Side-chain swaps in a minibinder against an IS200-like transposase domain

The target was a transposase IS200-like domain-containing protein. Its site comprised the helical stretch from residue 27 to 39, a second helix end, and the loop after it.

Target sequence: MNSQTSKVYLFIHVITCVKNKEPLLTKPVRTVLFAHIKKHATENGINVLSVNGTDDHMHIVVQMMPTQNLAQIMKSIRTDSSAWINDGNFIKSHFEWEEGFAALSVSPSGIKQVLDYLEKQEEHHKTKTLESELEVFQKIQI

The starting binder had four helices and 94 residues: SQEQEDFELLVDMAVLVLGNKPLSSAEKRRYARALRRMARQAARGEDDGDLTPEEIEAIIEILEMIVAKVRGRSEFLYRLARRAIRRHRRLLAQ

Backbone model:
């Protein structure tokens, strides 16, 4: 066992944008990509509490262990996710994250509000995106 | 539920796979109907009790396209799609 006698509550809210703010994270793309990001994070010992976003950016909330490095965590997630989505040809365009990211600490008292905000944003987009997805596929029918 | 969320992910995967595939007009109509049934199933969280054998076959075909896409790239998506194929094959056998 590590240092489990210490009680550490470090929460970071990270925002990272698609390169040039291209709207490549359409609902089906971001649903699939964010599911992959969560699995990659778990496999690498990164505690991701939330992954949400819009067409052009992603919000990720992590709870950090004191032995972890934020820059290394974000490099792992961003490098793996971009390679994964490009190598799998899940989209027609080349996907890249914009250089850099924004990160803000979140107090233990504020973490619930941040998570609730991101959940509400995700649920709103999920509903509209599903309807839009069905409409797009119907337009393919001739 | 987790099963509902998992199947919603498969619906989104289906949109991506079908959107990148050249399809005849007949194939587009057949898979559009199947995708609509999958979306309904995901929204309800349970099997659609009135699926026809043709609809089930089309759903299995879509799920197999997902398997081919994610094999070697996502173990969890691969397992989700394979589980959904087994479930729909059981429905077809009834």
């Amino acid at each position: 066992m590590n240092s489990q006698t210490s009680k550490v509550y470090l929460f970071i809210h990270v925002i990272t944008c698609v390169k040039n703010k291209e709207p490549l994270l359409t609902k089906p793309v971001r649903t699939v990509l964010f599911a992959h990001i969560k699995k990659h994070a778990t496999e690498n010992g990164i505690n991701v509490l939330s992954v949400n976003g819009t067409d052009d950016h992603m919000h990720i909330v992590v709870q950090m262990m004191p032995t972890q490095n934020l820059a290394q965590i974000m490099k792992s997630i961003r490098t793996d996710s971009s390679a994964w989505i490009n190598d799998g040809n899940f989209i027609k365009s080349h996907f890249e994250w914009e250089e850099g990211f924004a990160a803000l600490s979140v107090s233990p008292s504020g973490i619930k509000q941040v998570l609730d905000y991101l959940e509400k944003q995700e649920e709103h987009h999920k509903t509209k995106t599903l309807e839009s997805e069905l409409e797009v596929f119907q337009k393919i029918q001739i | 539920s987790q099963e509902q969320e998992d199947f919603e992910l498969l619906v989104d995967m289906a949109v991506l796979v079908l959107g990148n595939k050249p399809l005849s007009s007949a194939e587009k109509r057949r898979y559009a109907r199947a995708l609509r049934r999958m979306a309904r199933q995901a929204a309800r969280g349970e099997d659609d009790g009135d699926l026809t054998p043709e609809e089930i076959e089309a759903i299995i075909e879509i799920l197999e396209m997902i398997v081919a896409k994610v094999r070697g790239r996502s173990e969890f998506l691969y397992r989700l799609a394979r589980r959904a194929i087994r479930r729909h094959r059981r429905l077809l056998a009834q």

All structures and outcomes here came from a structural model and remain unverified predictions. Each mutant was made from, and compared with, the best design so far, called the current lead.

The first mutant was A32Q/K69Q. Binder A32, on helix 2, lay against target F137 and Q141, while K69, on helix 3, hydrogen-bonded to the backbone of target G88 and N89 and rested on F90. The pair was predicted to weaken binding. Q32 found no lasting contact and Q69 lost the N89 bond, so either swap could have been responsible.

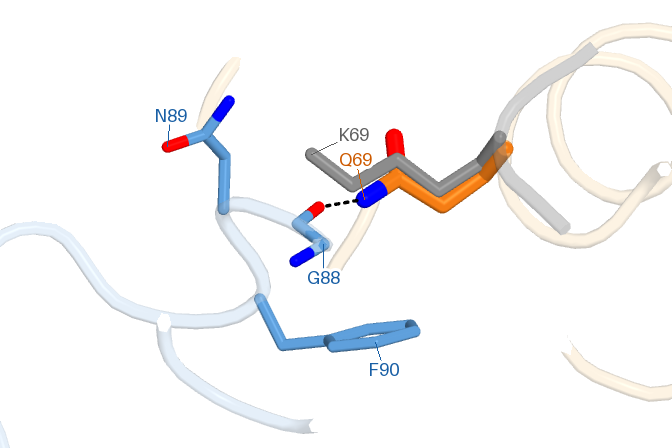
K69Q beside target G88, N89 and F90, with the old side chain gray, the new one orange and target residues blue. Dashes in these pictures mark polar contacts in a single prediction; some don't hold up in repeat predictions, and the text doesn't count them.

In D12Y/F76W, the binder's helix 1 aspartate had touched target K27, P28 and T31, with a salt bridge to K27 and a hydrogen bond to T31, but sat near the like-charged E133. F76, on helix 4, had leaned on target K39. The modelled interface improved, and this became the current lead. Y12 covered K27, P28 and T31 without the polar bonds or the repulsion, and W76 reached A35 as well as K39. Broader aromatic packing probably helped, though the swaps were not separated.

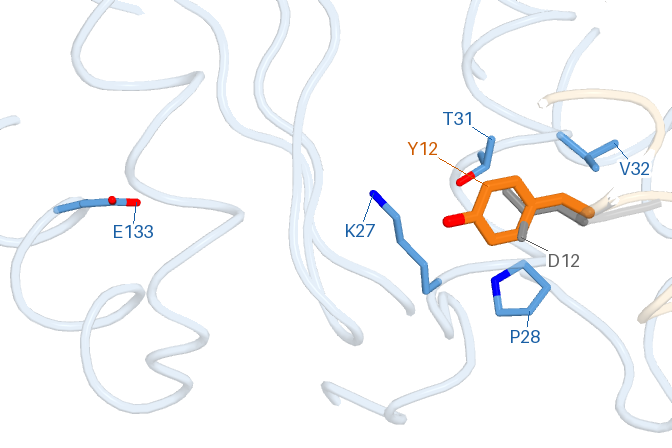
D12Y among target K27, P28, T31, V32 and E133.

L9M/K69W changed the binder's helix 1 leucine lying on target T31, V32 and A35, along with the lysine bonded to G88 and N89. It was expected to be a much weaker binder. M9 kept the same neighbors, while W69 pressed on G88 and F90 but lost the N89 bond. A bulky ring may be a poor substitute for lysine's flexible hydrogen-bond donor.

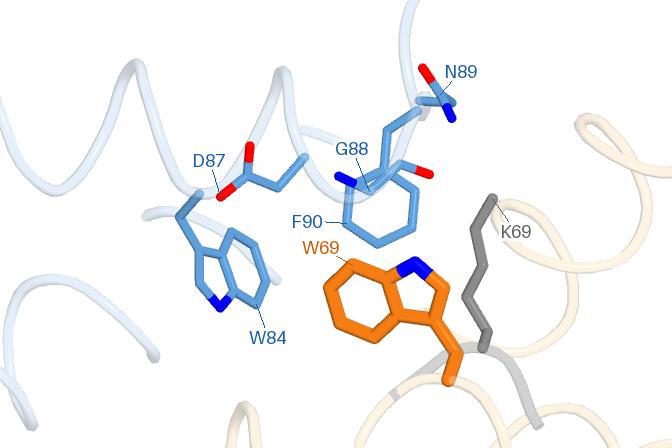
K69W with target W84, D87, G88, N89 and F90.

L9A/Y12E altered both binder residues touching target T31. The combination was predicted to be deleterious. A9 only grazed the target, E12 lost K27, and binder L16 and K69 came off V32 and F90. New salt bridges from binder E5 and D6 to target K38 and K39, and S74 settling on W84, apparently could not offset the lost packing.

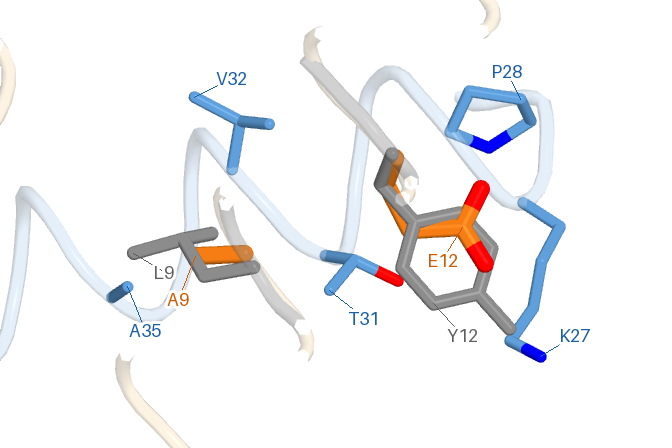
Y12E and L9A near target K27, P28, T31, V32 and A35.

Y12Q/W76E replaced the binder's rings over target K27, P28 and T31 and over A35 and K39. The modelled interface deteriorated. Q12 retained its partners, but E76 scarcely reached either of its own, and binder L77 left target W84. Covering the nonpolar stem of K39 seemed more useful than offering it an opposite charge.

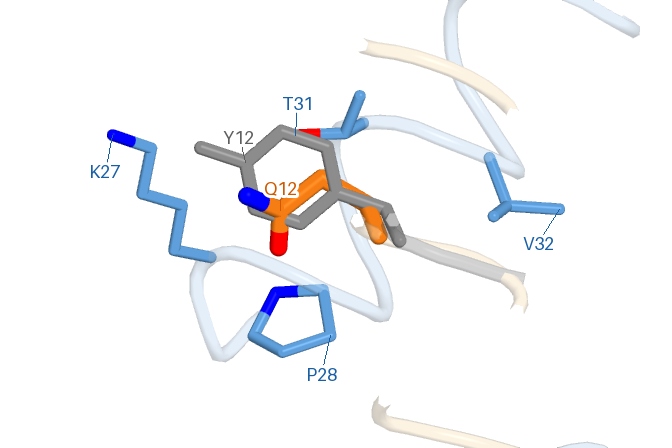
Y12Q beside target K27, P28, T31 and V32.

Next came L9V/N20Q. Binder L9 touched target T31, V32 and A35, and N20, further along helix 1, only brushed N89, F90 and K92. These swaps were predicted to strengthen binding, and both entered the current lead. V9 kept V32 and A35, while Q20 hydrogen-bonded to the N89 backbone. Glutamine's extra methylene plausibly supplied the reach, although valine may also have contributed.

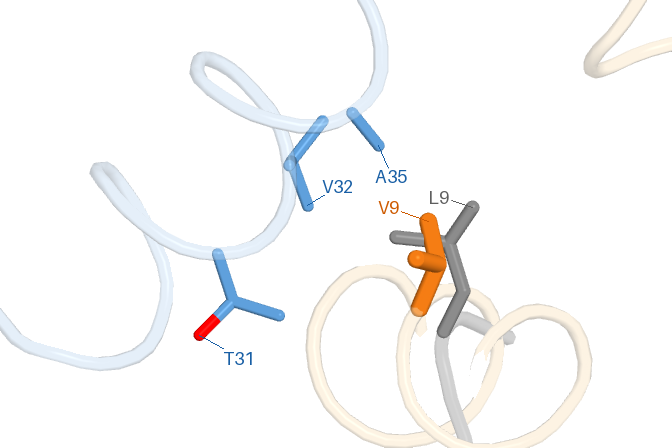
L9V with target T31, V32 and A35.

V9W/L16M changed the binder valine on target V32 and A35 and the helix 1 leucine on P28, V29 and V32. It was predicted to be highly damaging. The model could not place the binder reliably, leaving no new contacts to interpret. Tryptophan may have crowded a spot suited to smaller side chains.

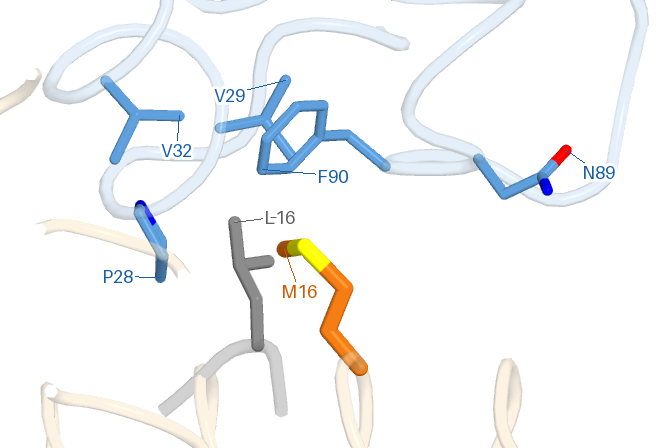
L16M near target P28, V29, V32, N89 and F90.

Y12F/I66V removed the hydroxyl from the binder ring on target K27, P28 and T31 and shortened a helix 3 residue with no stable target contact. The result was predicted to be neutral, so the current lead stood. F12 kept the same partners and V66 stayed clear of the target, though binder L77 lost W84. The ring, more than its hydroxyl, appeared to matter at position 12.

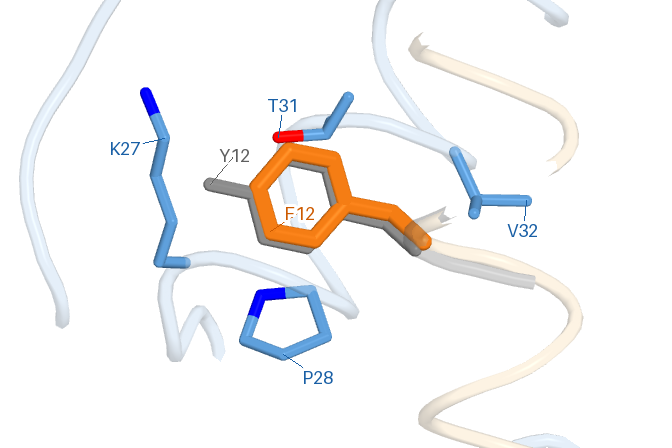
Y12F among target K27, P28, T31 and V32.

K69Y/S74V replaced the binder lysine at target G88, N89 and F90 and a loop serine that hardly met W84. Binding was predicted to weaken sharply. Y69 preserved both backbone bonds and V74 rested on W84, but binder R73 lost its bond to the D87 backbone and L77 lost W84. The larger side chains may have displaced their neighbors; the bonds at position 69 alone were evidently not enough.

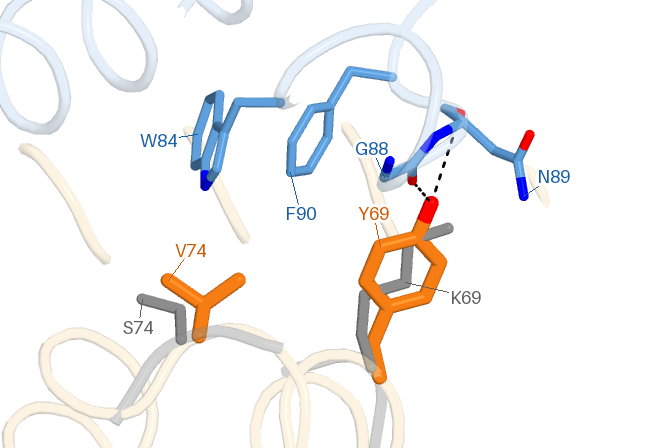
K69Y and S74V with target W84, G88, N89 and F90, the old binder laid onto the new pose.

In V9A/W76R, both replaced binder residues had touched target A35, with V9 also on V32 and W76 on K39. This mutant was expected to be a far weaker binder. No dependable pose emerged. Alanine probably gave up packing, and arginine would have put a positive charge beside K39.

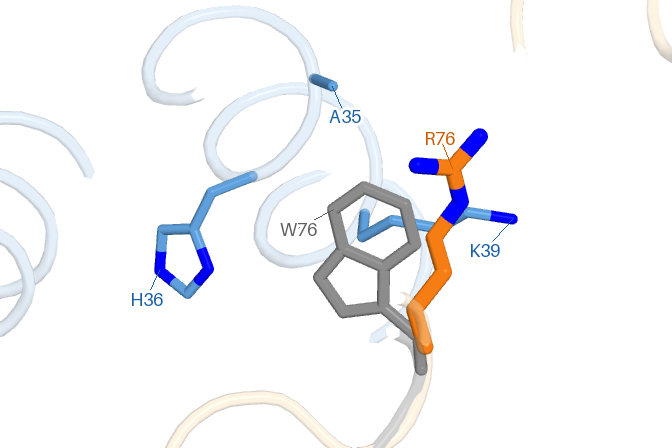
W76R near target A35, H36 and K39, laid onto the earlier design's pose.

L16R/R73Q changed the binder leucine on target P28, V29 and V32 and the loop arginine that lay on G88 and bonded to the D87 backbone. The swaps were predicted to be strongly deleterious. The binder's placement became uncertain. Burying a charge against proline and valines was a likely cost, though losing R73 could have added to it.

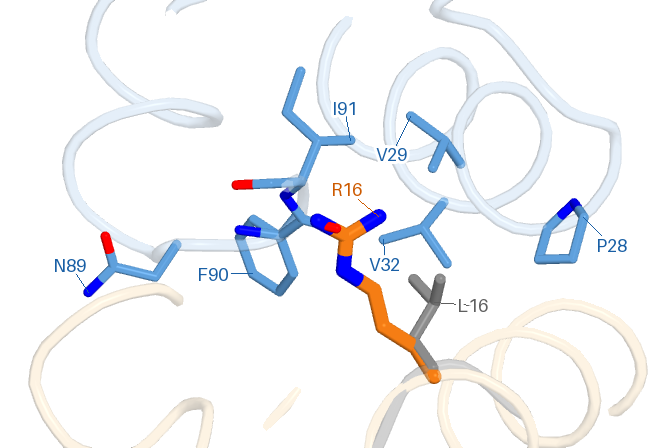
L16R with target P28, V29, V32, N89, F90 and I91, laid onto the earlier design's pose.

R73N/W76Q put amides in place of the binder arginine at target D87 and G88 and the tryptophan at A35 and K39. The modelled interface deteriorated markedly. The pose shifted, with N73 bonding to W84 through its own backbone and Q76 touching only K39. Both side chains were probably too small to maintain the earlier contacts.

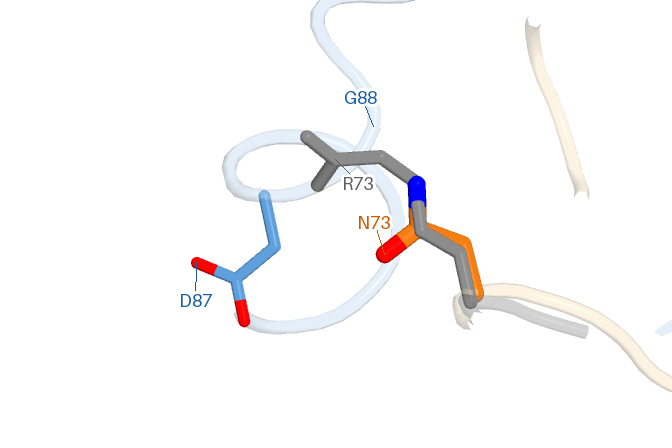
R73N beside target D87 and G88.

M13Y/W76M exchanged the binder's helix 1 methionine, which touched target V32 and F90, and again the tryptophan over A35 and K39. It was predicted to weaken binding greatly. Without a trustworthy pose, the cause stayed open. Tyrosine may have been too bulky between V32 and F90, or methionine too narrow to replace the indole.

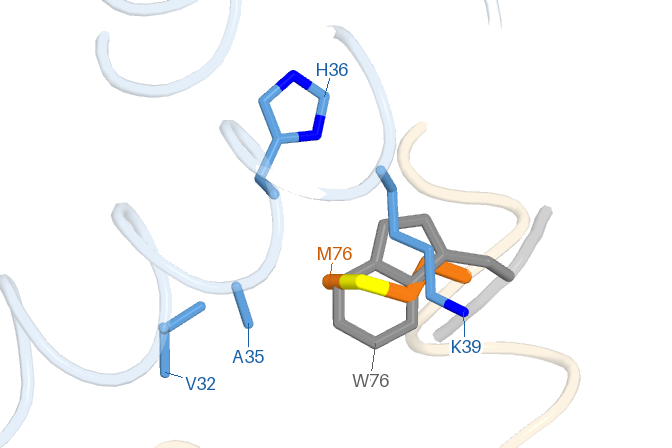
W76M near target V32, A35, H36 and K39, laid onto the earlier design's pose.

R73K/W76F kept a positive charge at the binder position facing target D87 and G88, and a ring at the one facing A35 and K39. The pair was predicted to be damaging. K73 still bonded to the D87 backbone, and to W84 through its own backbone, but left G88, while F76 missed A35. Size seemed to count even when the chemistry was conserved.

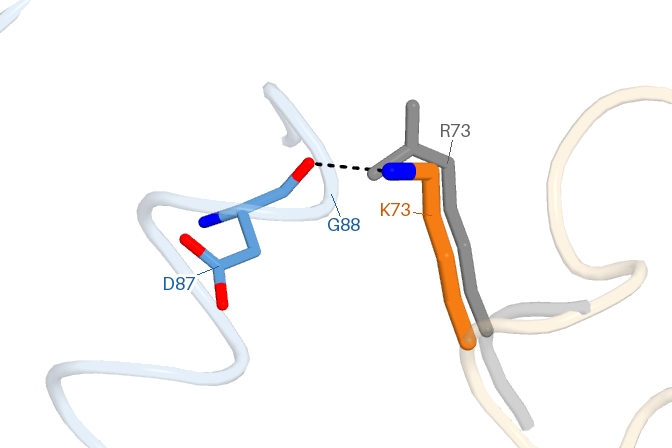
R73K beside target D87 and G88.

M13L/L80A changed the binder methionine on target V32 and F90 and a helix 4 leucine with no persistent target contact. The mutant was expected to be a stronger binder and became the current lead. L13 kept both partners, A80 stayed off the target, and binder Q20 gained a bond to the F90 backbone. Leucine may have seated helix 1 more snugly, but an indirect effect of L80A was also possible.

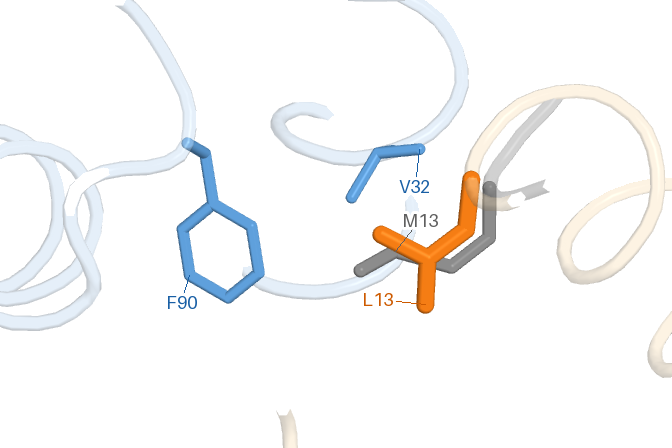
M13L with target V32 and F90.

L16F/L77N replaced the binder leucines on target P28, V29 and V32 and, from helix 4, on W84. It was predicted to be severely deleterious. The model settled on no convincing arrangement. Phenylalanine may have overfilled its site, while asparagine offered little nonpolar surface to W84.

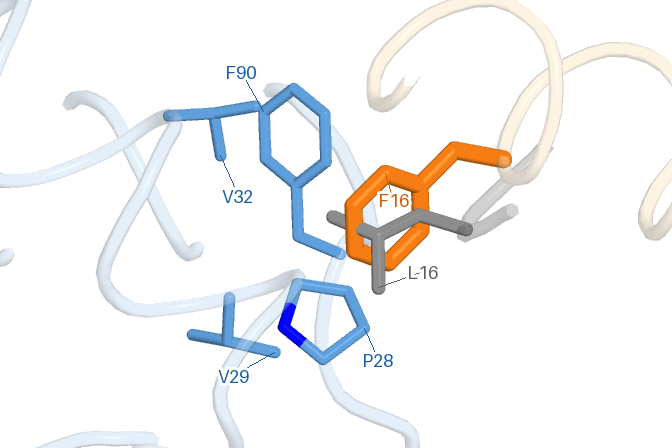
L16F near target P28, V29, V32 and F90.

The best design overall carried L9V/D12Y/M13L/N20Q/F76W/L80A. Its modelled interface was confident, and it was expected to be a much stronger binder than the start.

Final sequence: SQEQEDFEVLVYLAVLVLGQKPLSSAEKRRYARALRRMARQAARGEDDGDLTPEEIEAIIEILEMIVAKVRGRSEWLYRAARRAIRRHRRLLAQ

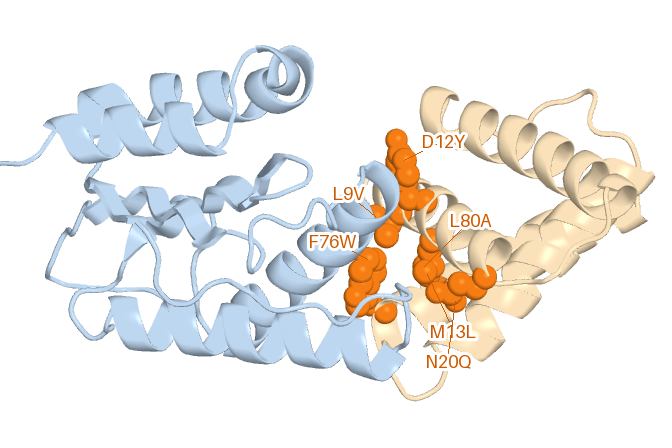
The whole final complex, with the target pale blue, the binder pale orange and side chains that differ from the start as orange spheres.

The predictions favored a binder that covered the target's P28, V29, V32, A35 and F90 with modest aliphatic side chains, namely V9, L13, V15 and L16. They favored aromatics on either side: tyrosine or phenylalanine at binder position 12, over target K27, P28 and T31, and tryptophan at 76, over A35 and K39. Target D87 through F90 was best served by long hydrogen-bond donors reaching its backbone, binder Q20, K69 and R73, with L77 on nearby W84.

The predictions disfavored mutants with rings at binder positions 9, 13, 16 or 69, alanine at 9, charge at 12, 16 or 76, or shorter side chains at 73 and 76. Because every mutant carried two swaps, these preferences were inferences from pairs, best supported where a pattern recurred, as at position 76.